The binder covered a patch of an archaeal universal stress protein that comprised an exposed strand edge, a largely hydrophobic helix face, the end of a second helix and the amino terminus. All structures and binding effects described here were computed, and none was measured.

Target sequence: MFERIMIATDGSKHSERAAAVGIELARLSGGSVTIVYVADTGRLSHLPEDMALASIRDLLIKEGENATAFIGEMAERSGVASTKMVVEGNPGEELVRVAEEVGVNAIVIGSCGRSGLEKFLLGSVAEKVVRTSTVPVITVPGEKVCD

Starting minibinder, 66 residues: MTREELEREWRRQARALAAELEEIFGIRFTGFTEEDGRLSFTAEAEDEDNPFSPITLHMRRPDADQ

Structure prediction before any mutation:
Amino acid sequence: MFERIMIATDGSKHSERAAAVGIELARLSGGSVTIVYVADTGRLSHLPEDMALASIRDLLIKEGENATAFIGEMAERSGVASTKMVVEGNPGEELVRVAEEVGVNAIVIGSCGRSGLEKFLLGSVAEKVVRTSTVPVITVPGEKVCD
Amino acid sequence: MTREELEREWRRQARALAAELEEIFGIRFTGFTEEDGRLSFTAEAEDEDNPFSPITLHMRRPDADQ
């Protein structure tokens, strides 16, 4: 059932715990992972277009390459085949679109918890993915600070 | 396949998936909600050393939209 898993990452420590969950599911299922970073360049469209915007875009792309490579190394150490993707757009929309395009069986994504009061509150990206995904979504808190 | 058969299969698959995660990760889903065409299963760690807890499994009904 977990033969093709998408791992969403934003390059943060919170996403590393989600990556570990996704990799272990794939390992035990004999499956593979697709690691996706979405460069949110759509938020830049409200700024004057010039060389500063191009530099910020390049920085986001480079961040995505570094984040997906890091998780790719985690997968490699576990003997799990991985594919890395850096795409541009709205994170919630692009994650679901890529999941359908690749044909993954499940999405694993980090969530944001509030300090100790609401253990499973979702950040806006995770909430959008949970609401709109056609495949199972596993949300993973990034750390134990909320408990 | 009828709508009722689809919903029965959806719930069966959701519970089977949750049970598989419980066995794989040594966790227990203690929370269950069904709202707006979604099933959500929440696991809470009883042991702080379990690296795969907590997690929440979410599944949309296949026919929730058109």
């Amino acid at each position: 059932m977990f033969e093709r898993i998408m791992i969403a990452t934003d390059g943060s420590k919170h996403s590393e715990r989600a990556a570990a969950v996704g990799i272990e599911l794939a390992r035990l299922s004999g499956g593979s992972v697709t690691i996706v970073y979405v460069a949110d360049t759509g938020r830049l469209s409200h700024l004057p277009e010039d060389m500063a915007l191009a530099s910020i875009r390049d920085l986001l792309i480079k961040e995505g390459e570094n984040a997906t490579a890091f998780i790719g190394e985690m997968a490699e150490r576990s003997g799990v085949a991985s594919t890395k993707m850096v795409v541009e757009g709205n994170p919630g929309e692009e994650l679901v679109r890529v999941a359908e395009e690749v044909g993954v069986n499940a999405i694993v994504i980090g969530s944001c918890g509030r300090s100790g009061l609401e253990k499973f509150l979702l950040g806006s990206v995770a909430e959008k993915v949970v609401r709109t995904s056609t495949v199972p979504v596993i949300t993973v808190p990034g750390e134990k600070v909320c408990d | 396949m009828t709508r009722e058969e689809l919903e029965r299969e959806w719930r069966r698959q959701a519970r089977a998936l949750a049970a598989e995660l419980e066995e794989i990760f040594g966790i227990r889903f203690t929370g269950f909600t069904e709202e707006d065409g979604r099933l959500s299963f929440t696991a809470e760690a009883e042991d702080e050393d379990n690296p795969f807890s907590p997690i929440t499994l979410h599944m949309r009904r296949p026919d929730a939209d058109q």

Each variant was made from, and compared with, the best design so far, termed the incumbent. Residues belong to the binder unless assigned to the target.

## Variant 1

The edit p.Arg60Lys replaced a third-strand arginine that lay against target Thr132 and hydrogen-bonded to the backbone of target Arg131. Predicted binding was essentially unchanged, and the starting design stayed. Lysine only grazed these residues, suggesting that the hydrogen bond contributed little.

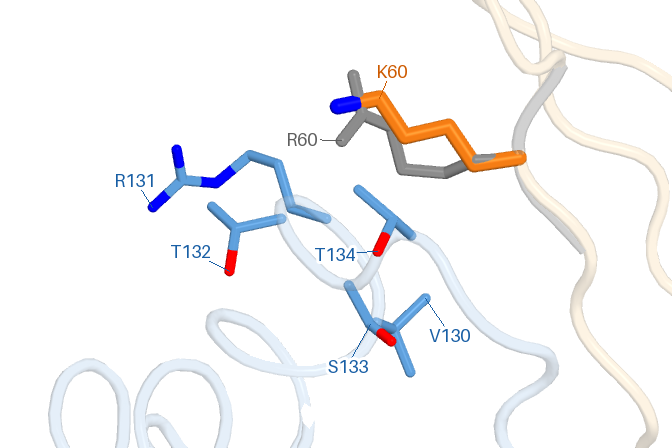
The edit p.Arg60Lys, with the old side chain gray, the new one orange and target Val130 to Thr134 blue. Dashes in these pictures mark polar contacts in a single prediction; the description keeps to bonds found in a majority of the models.

## Variant 2

This variant combined p.Leu21Met, p.Ile55Lys and p.Arg60Leu. Helical Leu21 had contacted target Phe2, Leu25 and Ile138, Ile55 target Ile138, and Arg60 target Arg131 and Thr132. The combination was predicted to diminish binding greatly. No reliable pose emerged; a charge beside hydrophobic target Ile138 was a plausible but unisolated cause.

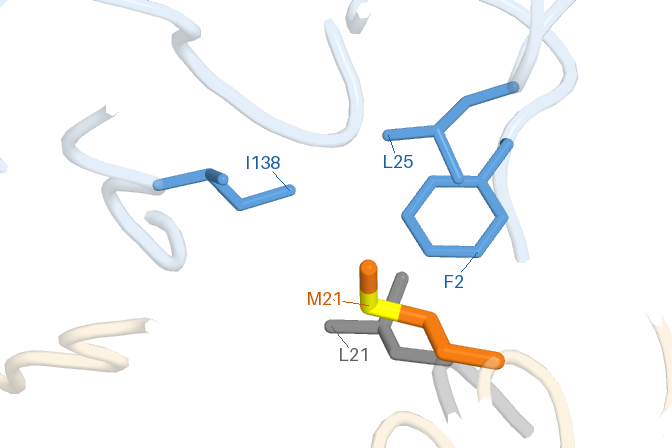
The edit p.Leu21Met beside target Phe2, Leu25 and Ile138.

## Variant 3

Alone, p.Ile55Ser shortened the third-strand residue resting on target Ile138. It was predicted to diminish binding. Serine scarcely reached the target, and Leu21, Ile24 and Phe25 each lost a contact, although Glu20 gained target Met1. Isoleucine probably supported the surrounding hydrophobic cluster.

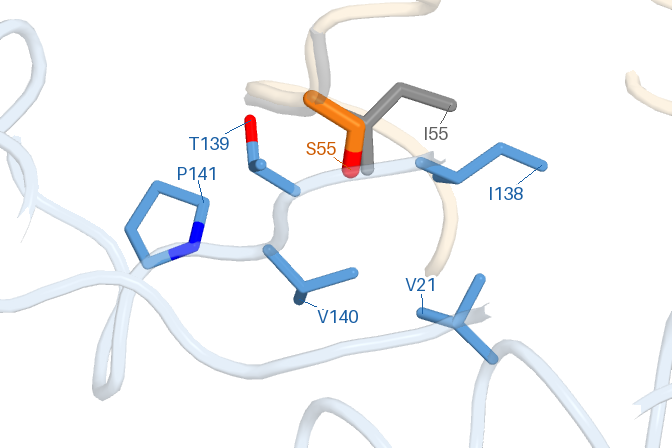
The edit p.Ile55Ser near target Val21 and Ile138 to Pro141.

## Variant 4

Further along that strand, p.Met59Val replaced a methionine touching target Pro136. The edit was predicted to boost binding and was carried forward. Valine made no lasting contact, but Glu20 and Arg60 gained hydrogen bonds to the backbones of target Met1 and Ser133, respectively. Its β-branched side chain may have steadied the strand.

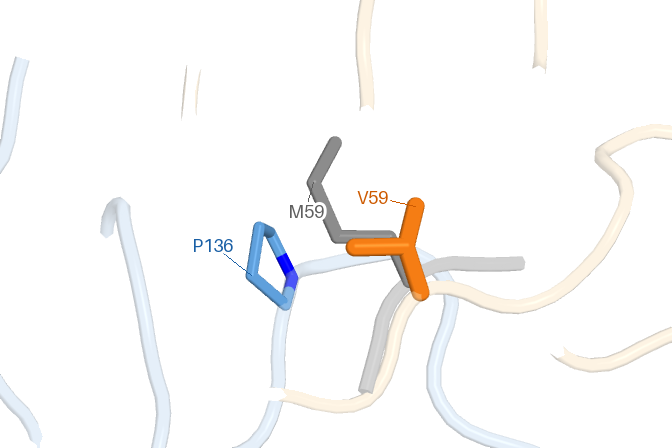
The edit p.Met59Val beside target Pro136.

## Variant 5

Here p.Leu39Ile accompanied p.Pro54Gly and p.Arg60Lys. Leu39 had no stable partner, Pro54 touched target Pro141, and Arg60 engaged target Arg131 to Ser133. Predicted binding hardly moved, so the incumbent stood. Ile39 remained unengaged, Gly54 brushed target Pro141, and Lys60 kept only target Thr132, implying that the lost contacts were dispensable.

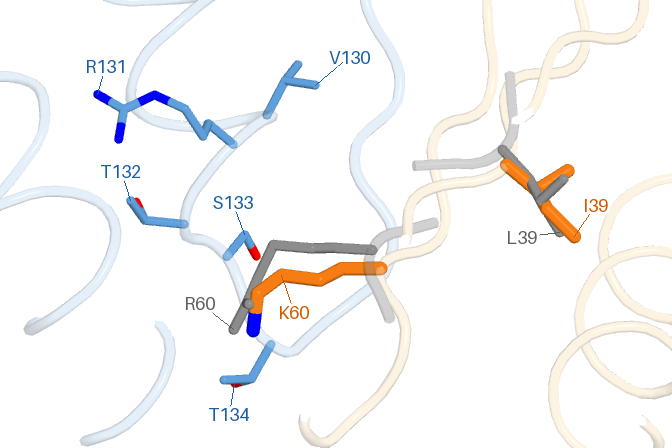
The edits p.Arg60Lys and p.Leu39Ile with target Val130 to Thr134.

## Variant 6

In the second strand, p.Arg38Ile replaced an arginine lying against target Val130. Predicted to boost binding, this variant became the incumbent. Isoleucine contacted both target Val130 and Arg131, probably offering better nonpolar packing while removing a positive charge near the target's arginine.

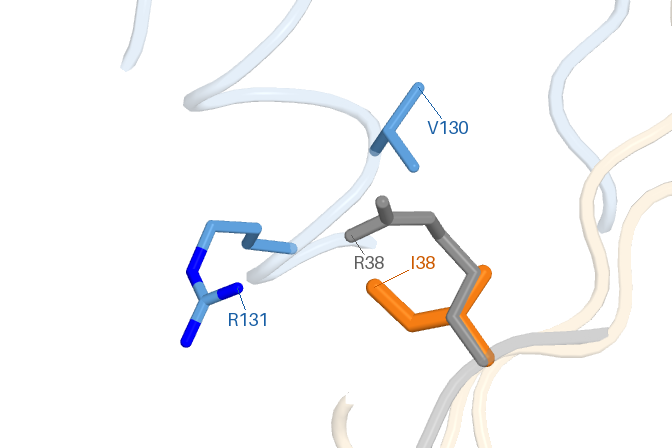
The edit p.Arg38Ile beside target Val130 and Arg131.

## Variant 7

The edit p.Arg60Lys recurred, with Arg60 now touching target Arg131 and Thr132 and hydrogen-bonding to the backbones of target Arg131 and Ser133. It left predicted binding level and was not retained. Lysine preserved the packing without the hydrogen bonds, which again appeared unimportant.

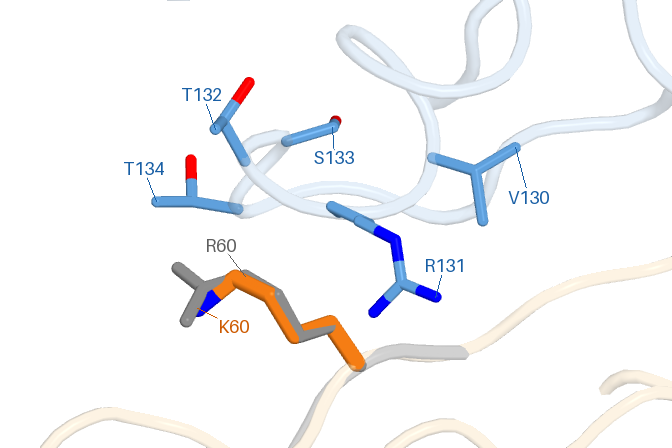
The edit p.Arg60Lys alongside target Val130 to Thr134.

## Variant 8

The loop edit p.Asp36Gly removed an aspartate that formed a salt bridge with target Arg131. Computed binding was similar, and the incumbent remained. Glycine made no persistent contact; the bridge may have been worth little because water competes for exposed charges.

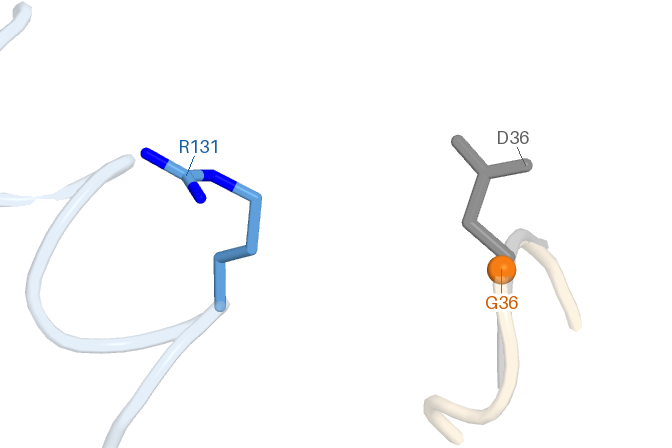
The edit p.Asp36Gly near target Arg131.

## Variant 9

The edits p.Ile38Ala, p.Glu48Lys and p.Leu57Glu came together. Ile38 had rested on target Val130 and Arg131, while Glu48 skimmed target Lys144 and Leu57 target Pro136 to Ile138. They were predicted to diminish binding sharply. Ala38 and Glu57 made only marginal contact, and Lys48 nothing stable. Lost packing and a carboxylate beside a nonpolar strand could both have contributed.

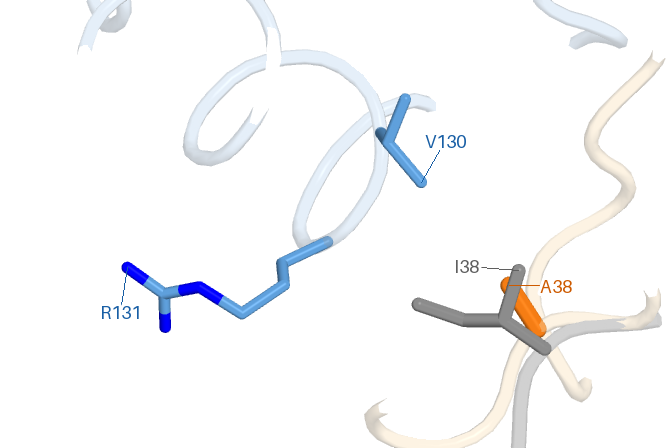
The edit p.Ile38Ala beside target Val130 and Arg131.

## Variant 10

At the start of the third strand, p.Pro54Leu replaced the proline contacting target Pro141. With no appreciable change in predicted binding, it was set aside. Leucine made the same contact, so the proline ring seemed unnecessary.

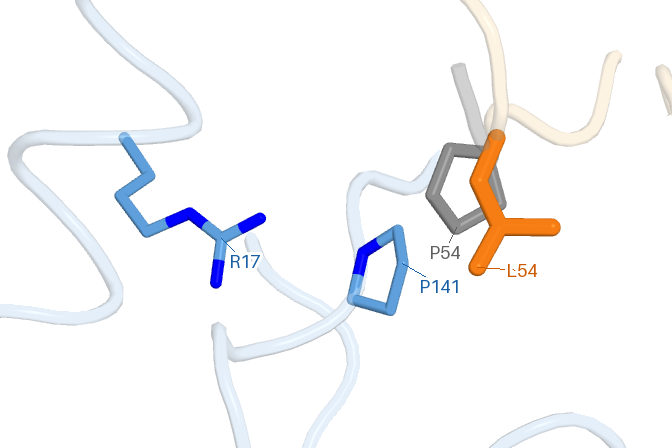
The edit p.Pro54Leu with target Arg17 and Pro141.

## Variant 11

This variant paired p.Asn50Arg, at a loop position without a stable partner, with p.Pro54Ser, next to target Pro141. The pair was predicted to boost binding, and both edits were kept. Arg50 found no steady partner in this model, Ser54 grazed target Val140 and Pro141, and Phe52 and Ile55 lost contacts. These changes did not explain the gain.

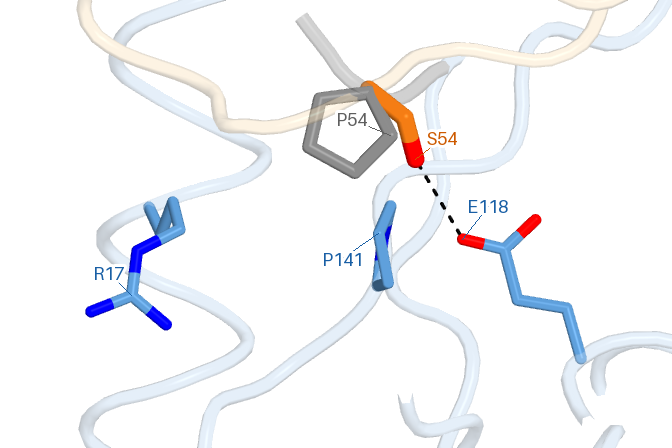
The edit p.Pro54Ser with target Arg17, Glu118 and Pro141.

## Variant 12

Next came p.Pro51Ile and p.Ser54Gly, where Pro51 had contacted target Ala20 and Val21, and Ser54 had skimmed target Val140 and Pro141. Predicted binding stayed comparable, and neither was adopted. Ile51 kept the packing and added a backbone hydrogen bond to target Arg17, while Gly54 remained peripheral. Greater flexibility may have offset the added contacts.

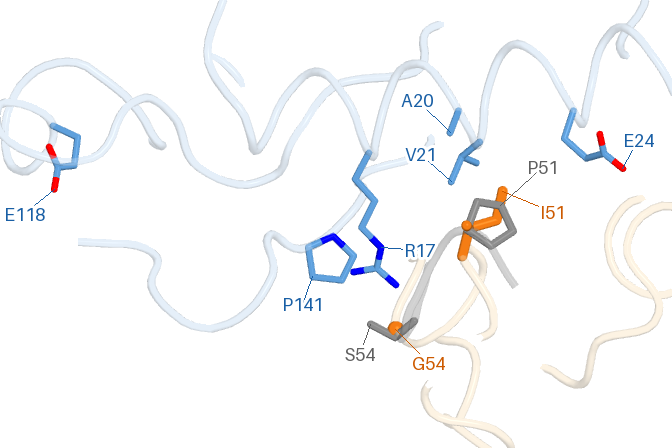
The edits p.Pro51Ile and p.Ser54Gly near target Arg17, Ala20, Val21 and Pro141.

## Variant 13

In the helix, p.Gln13Arg replaced a glutamine lacking any consistent target contact. The prediction was neutral, leaving the incumbent in place. Arginine just reached target Pro136, apparently too lightly to matter.

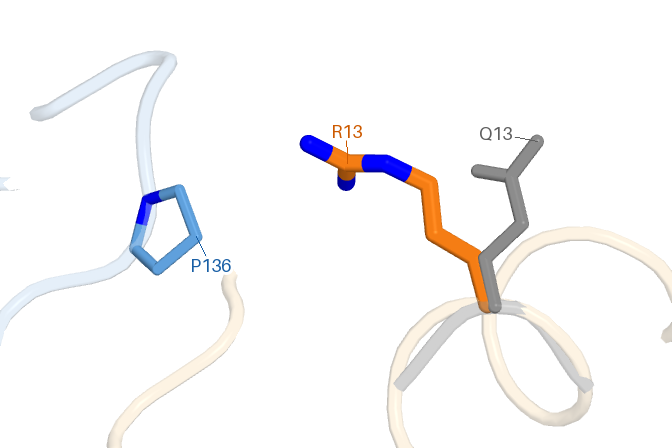
The edit p.Gln13Arg near target Pro136.

## Variant 14

The edit p.Gln13Arg returned with p.Glu23Arg and p.Phe52Ala. Neither helical residue had engaged the target, whereas loop residue Phe52 lay on target Val21. Together they were predicted to boost binding, giving a new incumbent. Arg13 and Ala52 touched the target only lightly and Arg23 had no steady partner, but Pro51 gained target Arg17 and Ile55 regained target Ile138. A less bulky loop may have settled better, although no edit could be credited individually.

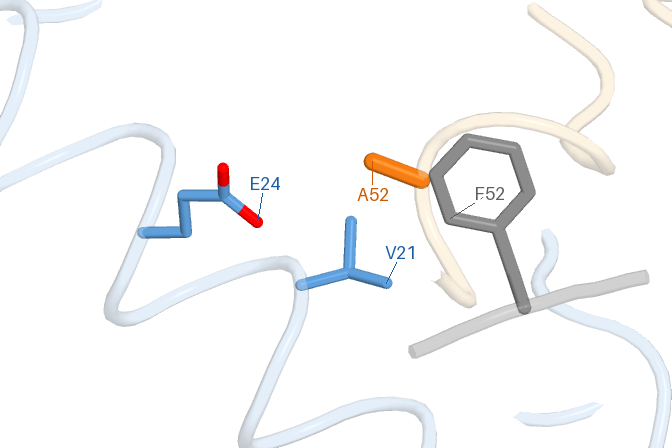
The edit p.Phe52Ala near target Val21 and Glu24, with the old binder superimposed on the new pose.

## Variant 15

This variant carried p.Leu17Lys, p.Glu35Pro and p.Ile38Asn. Leu17 had contacted target Phe2 and Pro136, Ile38 target Val130 and Arg131, and first-strand Glu35 nothing consistently. The set was predicted to diminish binding severely. Lys17 and Asn38 hydrogen-bonded to the backbones of target Met1 and Val130, respectively, but this probably could not repay placing polar groups on nonpolar surfaces. Pro35, still unengaged, may also have disturbed its strand.

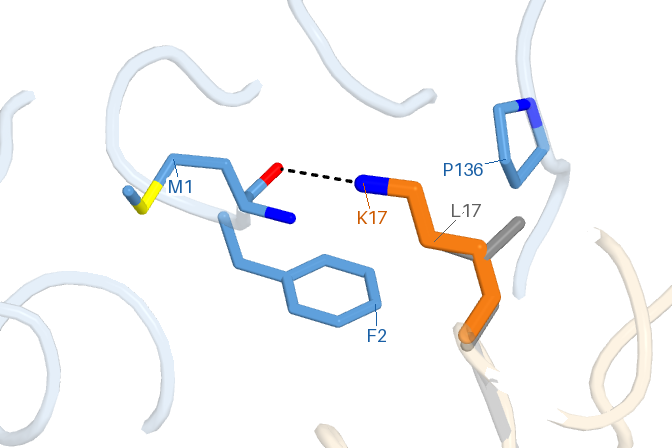
The edit p.Leu17Lys beside target Met1, Phe2 and Pro136.

## Variant 16

The edit p.Arg50Asp reversed the charge of a residue that by now formed a salt bridge with target Glu24. Predicted binding was little altered, and arginine stayed. Aspartate had no stable partner, suggesting that this bridge was also expendable.

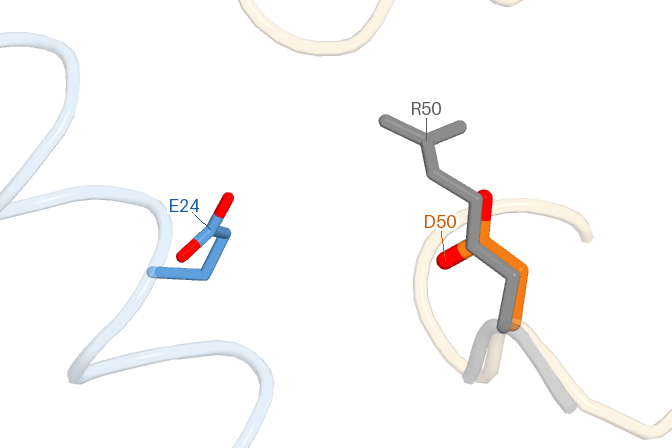
The edit p.Arg50Asp near target Glu24.

## Variant 17

With p.Leu17Phe, an aromatic ring replaced the helical leucine against target Phe2 and Pro136. This was predicted to diminish binding. Phenylalanine kept both partners and added target Met1, yet Pro51 lost target Arg17 and Ile55 lost target Ile138. The extra bulk may have loosened the fit elsewhere.

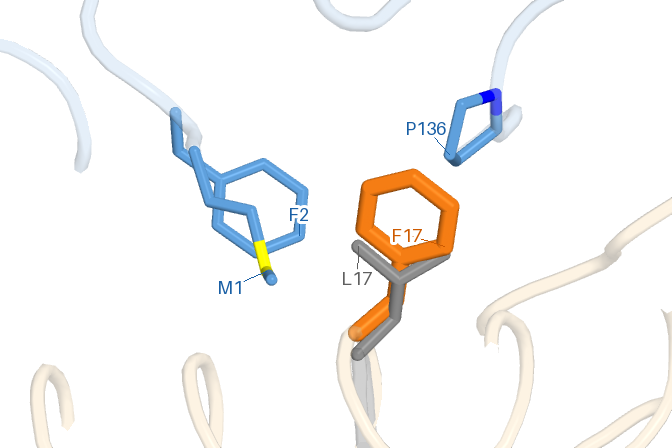
The edit p.Leu17Phe beside target Met1, Phe2 and Pro136.

## Variant 18

Here p.Glu20Pro joined p.Pro51Val and p.Leu57Pro. Glu20 had contacted target Met1 and Phe2, Pro51 target Arg17, and Leu57, faintly, target Pro136 to Ile138. The edits were predicted to diminish binding greatly. The binder shifted, with Pro20 retaining only target Phe2, and Val51 and Pro57 making glancing contacts. Proline lacks a backbone amide hydrogen and may have distorted the helix, the strand or both.

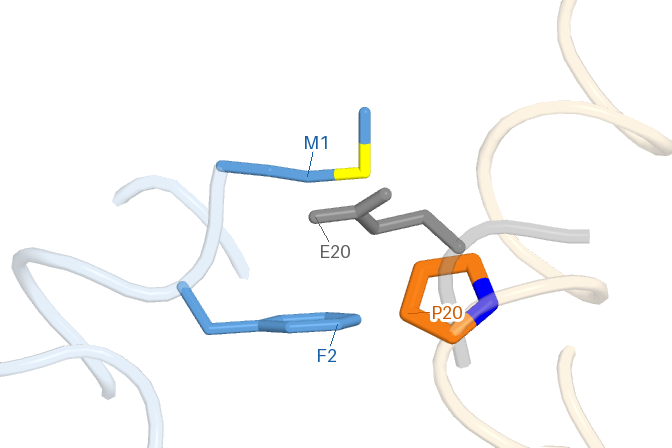
The edit p.Glu20Pro beside target Met1 and Phe2.

## What the predictions favored

Variant 14 was the best design overall. Its accumulated edits, p.Gln13Arg, p.Glu23Arg, p.Arg38Ile, p.Asn50Arg, p.Phe52Ala, p.Pro54Ser and p.Met59Val, were together predicted to boost binding greatly over the start.

Final sequence: MTREELEREWRRRARALAAELERIFGIRFTGFTEEDGILSFTAEAEDEDRPASSITLHVRRPDADQ

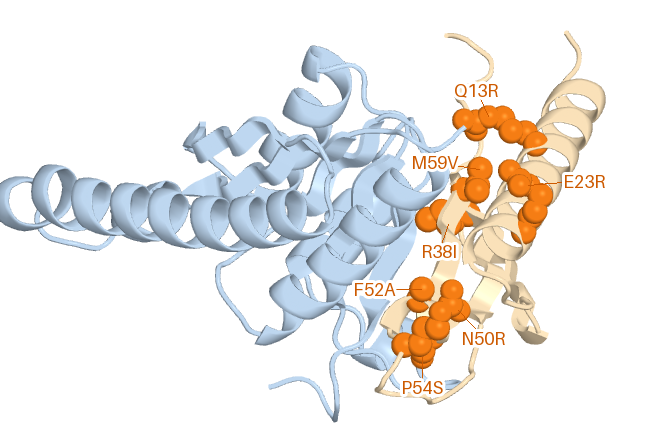
The final complex, with the target pale blue, the binder pale orange and side chains differing from the start as orange spheres.

The predictions favored strand pairing flanked by hydrophobic packing. Thr56 and His58, never edited, formed backbone hydrogen bonds with target Thr139 and Val137, while Leu21, Ile24 and Phe25 covered the surface around target Leu25. Aliphatic side chains were preferred: leucine over phenylalanine at 17, against target Phe2 and Pro136; isoleucine at 38, against target Val130 and Arg131; isoleucine at 55, against target Val21 and Ile138; and valine at 59, probably as strand support.

Position 54 tolerated varied residues and position 60 either arginine or lysine, while salt bridges from 36 and 50 added little to predicted binding. The predictions disfavored serine at 55 and, on the weaker evidence of combined edits, charged or polar residues at the hydrophobic contacts and prolines within the helix or the paired strand.